Side-chain changes in a minibinder against regulator of ribonuclease activity B

The target is regulator of ribonuclease activity B from Aeromonas hydrophila subsp. hydrophila, taken as this sequence: MSLDMQEWREETTAIVNELLADGSNPDLEYEIEHHFACQDFDLLEKAAVDLFKAGFEVTDAEEMELDDGATIFCFDATTECKLDIETIVADIAKMLPILEKYGVDYDGWGTYFQE

The starting design is a minibinder of 94 residues: QKERGGVVKIREDGSVIAASSKAYVSNRRLKDTDGTITHEVIIRDEETGDEYKLSFRGDKPKPKVTLYLNDEKILEEEMSLEEIKELLKKILLQ

Backbone model:
């Protein structure tokens, strides 16, 4: 495992703290989009199915072109929660074993700024 | 006329933390086929619907930066991490 939960906790802490410091409303629920990628379409789809069975809302896979012209497949899993570090980290902790099973990369997450 | 708020930090490893009061911002760490990390920032302006994508690879002092507007490449040049930060601020503040 090249990336661990401590690294994801640090990344999530930095993002959440910056959003809150810049005035995001802590009482609202946000749509959190988690991004996944894999060069193998079948493995990506199996991971998406397992994430769906684990309770996450998932998008259809889409094709994306890397800068060197190679094809990679991507999908998102979405959750809704407050900008709470422990909640987001707990969701990542559920996702990582599923991603490791199929060799799917976790690229990070994004959300909207809300006042 | 109100000024749009935004925050941009770029860490020493090239990872980007960006946020805006009026835009969707996504920060991604894409693993390329050779294992190199591409840092990608997507900024979607909620008022115009315009989507910016800024990407660069590795932790080099002056990486090659590509900027897309609505999937059209509008800039490709070598920039320092500080110059990348200022470019992102321009996008977030418009």

All structures and binding changes described here are computational predictions rather than experimental observations.

The site is largely acidic. A target helix presents A14 and I15 among E11, E18 and D22, and the binder meets it with V7, K9, R11 and I17 from its first two strands. The binder's third strand lies along the target's sheet, bringing Y24 to the target's E33 and Y112, and R28 to its H35 and D107. Target loops carrying D68 and F113 flank this surface. Each variant is made from, and compared with, the best design so far, called the working design.

The first variant is E46V, and its predicted binding is on par with that of the starting design. The glutamate, in a binder loop, rests against the target's Y112, which the shorter valine only grazes. Elsewhere, binder K2 gains a hold on target A21, while binder R29 loses its backbone hydrogen bond to target D107. Either these shifts offset one another or the glutamate contributes little. E46 stays.

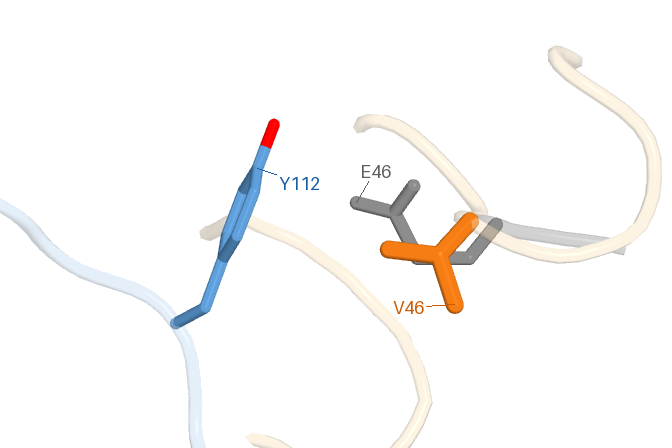
E46V beside target Y112, with the old side chain in gray, the new one in orange and target residues in blue. These views use one predicted model apiece and draw its polar contacts as dashes; only those that persist from model to model count as bonds in the text.

Following L30T, computed affinity is maintained. The leucine, on the third strand, lies against the target's M64 and D107, whereas the smaller, more polar threonine makes only glancing contact with its L66, I72 and D107. A new hydrogen bond from binder Y24 to target H35 may help make up for the lost packing. The working design keeps L30.

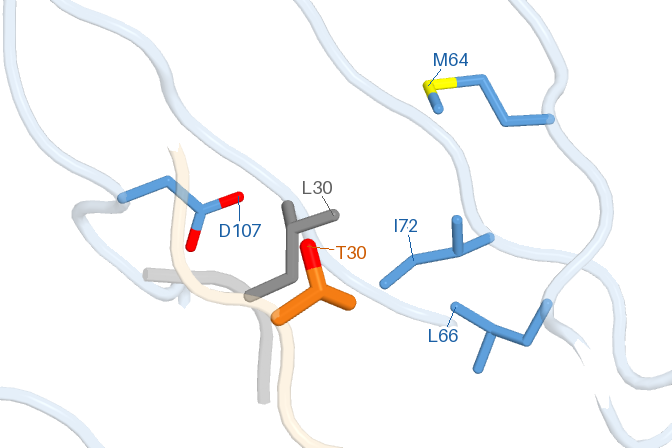
L30T among target residues M64, L66, I72 and D107.

Variant V7I/S20L/V65A is predicted to be a poorer binder. Beforehand, V7 on the first strand meets target D22, S20 in a loop brushes target F113, and V65 on the sixth strand has no lasting contact with the target. The variant cannot be placed on the target with confidence, so it offers no new contacts to interpret. Added bulk at the interface and lost packing within the binder are both possible causes. None of the changes is kept.

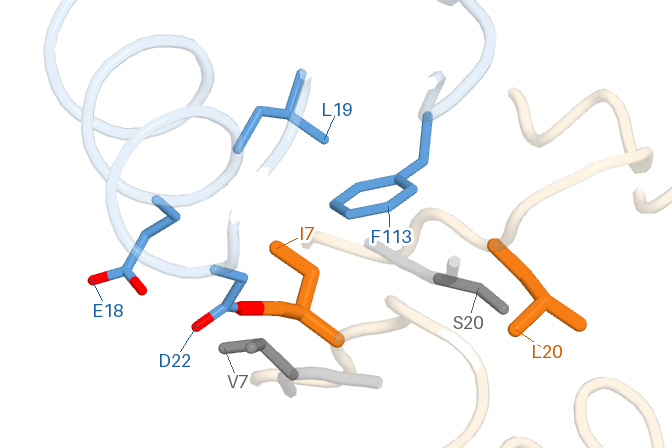
V7I and S20L with target residues E18, L19, D22 and F113.

With S20V alone, modelled binding is level with that of the working design. The light touch on target F113 becomes a hydrogen bond between the two backbones, but binder R28 loses its packing against target H35. The loop appears to accommodate a small branched side chain without net benefit, and the serine remains.

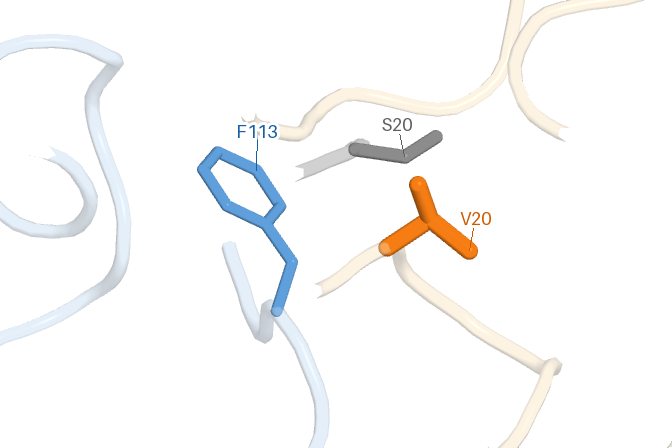
S20V next to target F113.

After I17N/R29Y/K31V, predicted affinity falls sharply. I17, on the second strand, had covered the target's A14, I15 and E18. On the third strand, R29 had bonded through its backbone to target D107, and K31 had no steady partner. No reliable pose emerges for the variant. It makes a hydrophobic contact polar and removes two positive charges near an acidic surface, either of which could be costly. It is set aside.

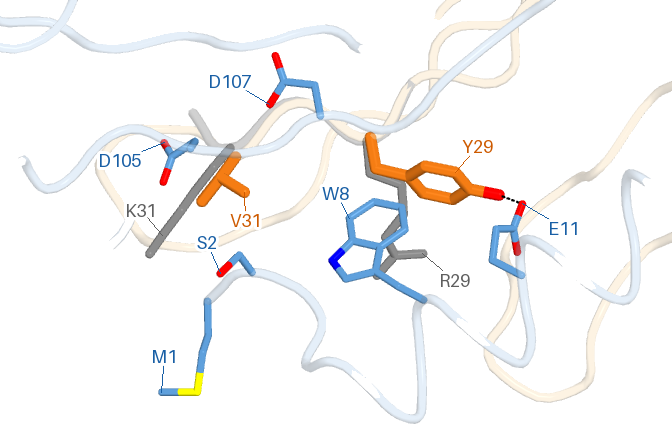
R29Y and K31V with target residues M1, S2, W8, E11, D105 and D107.

Variant D32N is modelled as a slightly improved binder. This third-strand position hardly reaches the target, skimming its L66 as aspartate and its D67 as asparagine. The neighbouring binder residue K31, however, gains a salt bridge to target D105. Removing a negative charge with little alteration in shape plausibly eases the approach to these carboxylates. D32N enters the working design.

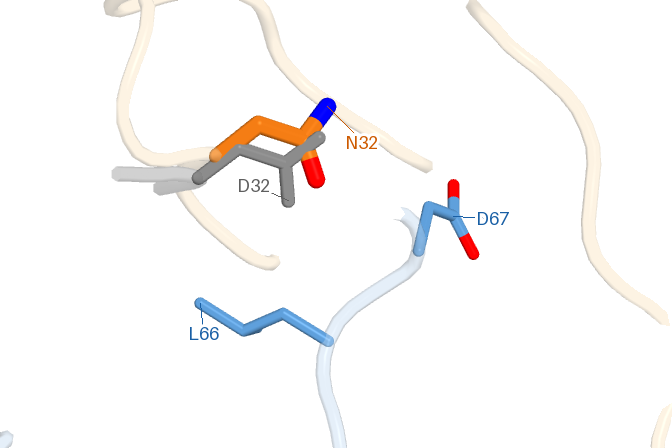
D32N near target L66 and D67.

For I17K/K31F/T33S, predicted binding is far weaker than that of the working design. The changes put a charge where I17 covers the target helix, remove the lysine that pairs with target D105, and trim the loop threonine that hydrogen-bonds to target D68. The variant has no dependable pose, and the effects cannot be separated. Both variants with a polar residue at 17 fare badly, which suggests, without proving, a need for hydrophobic packing there. The changes are dropped.

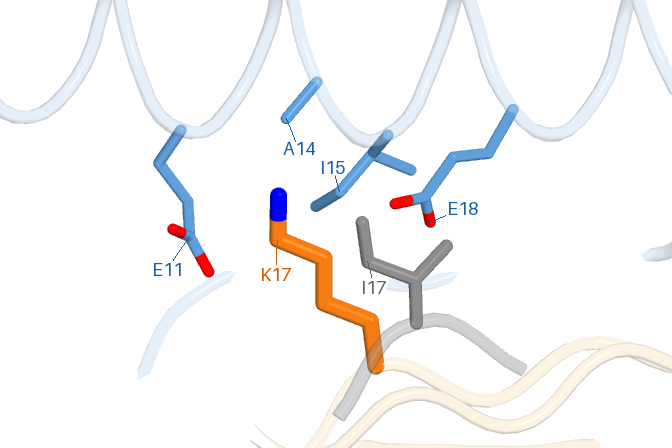
I17K facing target residues E11, A14, I15 and E18.

Following S20A/H39R, computed affinity increases. In the working design S20 now has the backbone hydrogen bond to target F113, yet alanine gives it up and only brushes the target's D22 and F113. Position 39, on the fourth strand, has no persistent target contact as either histidine or arginine. These contacts do not explain the gain, although extra positive charge may suit so acidic a partner. Both changes are carried forward.

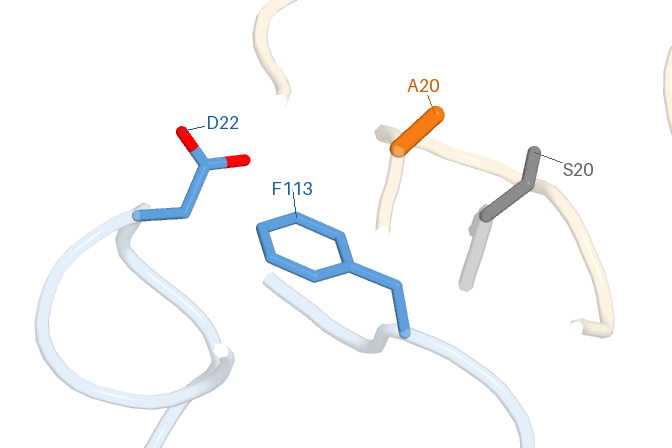
S20A with target D22 and F113.

Variant E40R is predicted to be a greatly improved binder. The glutamate, also on the fourth strand, scarcely reaches target M64. Arginine donates a hydrogen bond to the backbone of target E65 and forms a salt bridge with target D67. The charge reversal probably turns repulsion into attraction, enough to outweigh a lost hydrogen bond between binder S26 and target H35. Since the change comes alone, the credit belongs to it, and R40 joins the working design.

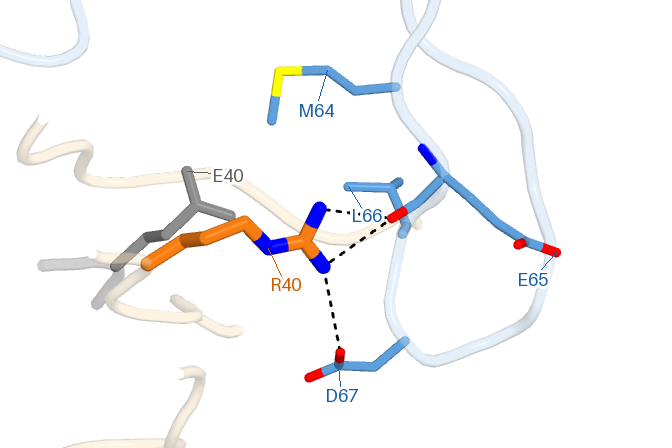
E40R alongside target residues M64, E65, L66 and D67.

Next is A23L/Y24F/I91V, whose modelled binding is stronger than that of the working design. On the third strand, position 23 goes from grazing target Y112 to a backbone hydrogen bond with target F113. F24 lacks the tyrosine's hydrogen bond to target E33, but its packing spreads from the target's E33 and Y112 to include G110 and T111. Position 91, in the binder's helix, has no steady target contact before or after.

The pose also shifts. Binder V25 pairs its backbone with target T111, while binder R11 loses its salt bridge to target E11 and binder D13 comes close to that same acid. Fuller backbone pairing may outweigh these electrostatic costs, though no single change can be credited. All three are kept.

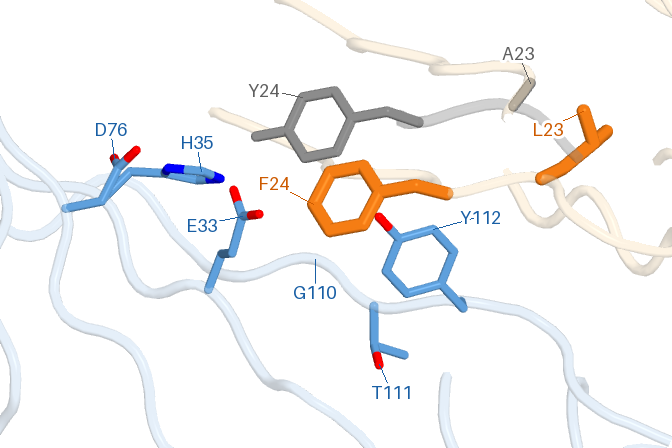
Y24F and A23L with target residues E33, H35, D76, G110, T111 and Y112.

With the reversal F24Y, predicted affinity holds steady. The restored hydroxyl hydrogen-bonds to the target's E33 and H35, and the ring keeps the same packing partners. Such bonds may do no more than repay the cost of taking polar groups out of water. The result also suggests that losing the hydroxyl was not the source of the preceding gain. F24 is retained.

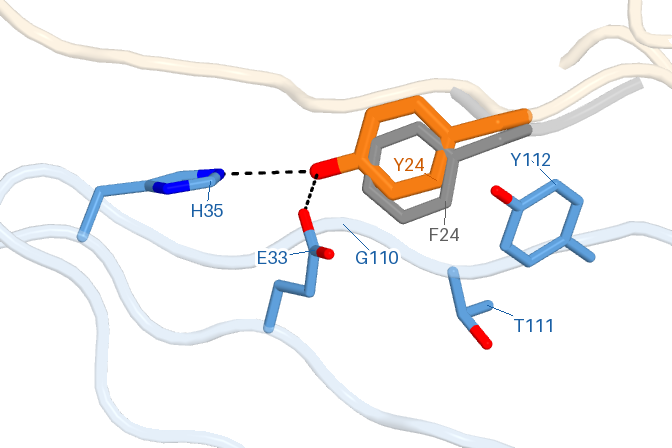
F24Y among target residues E33, H35, G110, T111 and Y112.

Variant A19F/L23W/R44K is computed to be a compromised binder. On the second strand, A19 sits against the target's D22 and F113, whereas phenylalanine reaches its I15, L19, G110 and T111. Meanwhile W23 loses the backbone bond to target F113 and only skims Y112, and K44, on the fourth strand, fails to keep the arginine's salt bridge to target E33. The large rings may disturb the fit between the strands, but the lost ion pair could matter as much. The working design is unchanged.

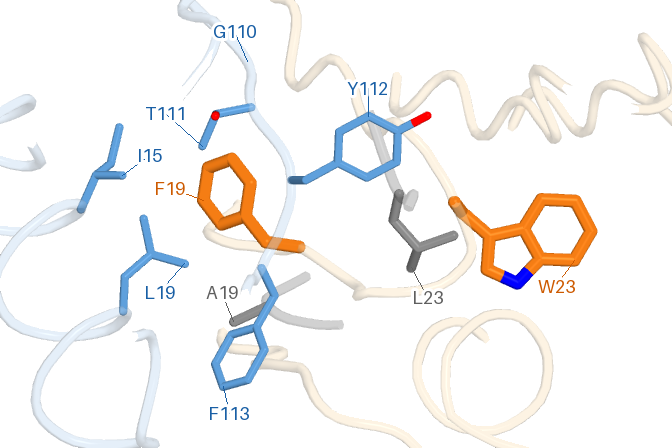
A19F and L23W, with the old binder laid onto the new pose, beside target residues I15, L19, G110, T111, Y112 and F113.

In the case of S15V, predicted binding is slightly stronger than that of the working design. The serine, on the second strand, is only just in contact with target E11. Valine settles against both E11 and I15 of the target, apparently extending the hydrophobic patch next to binder I17, and its branched shape generally suits a strand. Binder R29 loses a salt bridge to target E11, which may limit the benefit. V15 is adopted.

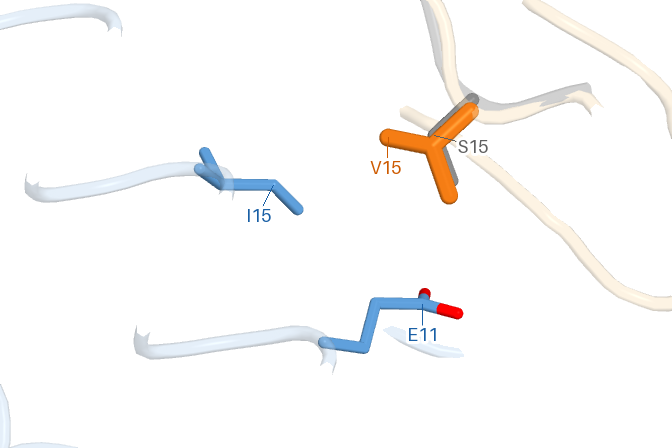
S15V against target E11 and I15.

After V15K/A20Y, modelled affinity drops steeply. The lysine still touches target I15 and adds a salt bridge to target E11, while the tyrosine, like the alanine before it, hardly engages target F113. The losses lie elsewhere: binder L23 gives up its backbone bond to target F113, binder K9 its salt bridge to target E18, and binder R11 its packing on target A14. One or both larger side chains may unsettle the surrounding interface by more than a new ion pair can repay. Neither is kept.

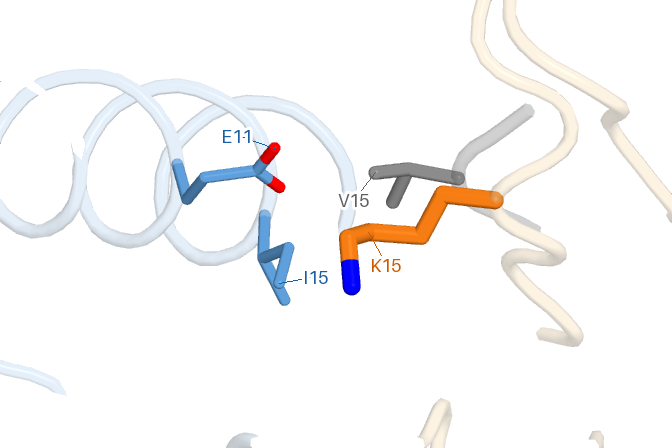
V15K with target E11 and I15.

Variant S80T is predicted to be equivalent to the working design. Neither side chain at this loop position makes steady contact with the target. Binder T38 gains contact with target D67, and binder K9 packs against target E18, but these shifts have no evident link to the added methyl group. S80 stays.

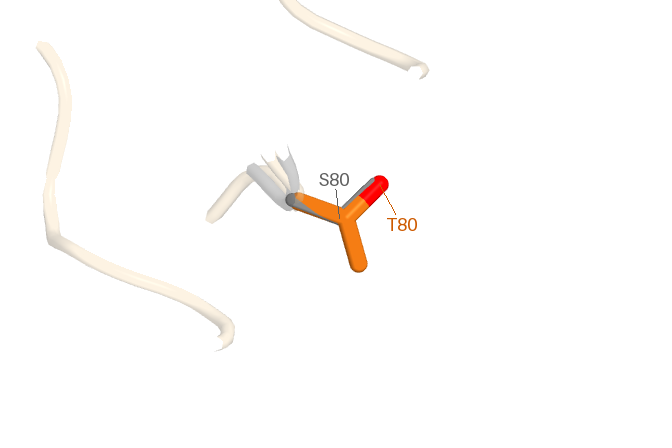
S80T, with no target residue close enough to be drawn.

The best design overall carries S15V/S20A/A23L/Y24F/D32N/H39R/E40R/I91V. Its interface is modelled with confidence, and it is predicted to bind far better than the starting design. Its sequence is: QKERGGVVKIREDGVVIAAASKLFVSNRRLKNTDGTITRRVIIRDEETGDEYKLSFRGDKPKPKVTLYLNDEKILEEEMSLEEIKELLKKVLLQ

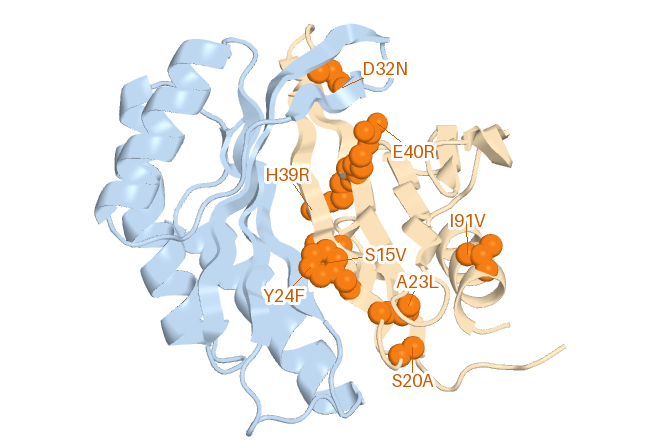
The final complex, with the target in pale blue, the binder in pale orange and side chains that differ from the start as orange spheres.

The predictions favor a binder that answers this target's acidic surface with positive charge. The clearest case is arginine at binder position 40, reaching target D67 and the backbone of E65, with a smaller benefit from neutral asparagine at 32. In the final model, binder K9 pairs with target E18 and D22, and binder R28, K31, R39 and R44 pair with target D107, D105, E11 and E33, respectively.

They also favor a third strand whose backbone bonds at 23, 25 and 29 to the target's F113, T111 and D107, with an aromatic ring at 24, either phenylalanine or tyrosine. Branched hydrophobic residues at binder positions 15 and 17 cover the target's I15, and small residues appear to suit 19 and 20. The things to avoid are inferred from combined changes and so are less certain: polar or charged residues at 17, lysine at 15, large side chains at 19 and 20, tryptophan at 23, and loss of the basic residues' salt bridges. Positive charge seems best placed around the hydrophobic patch, where it leaves the packing and the backbone pairing intact.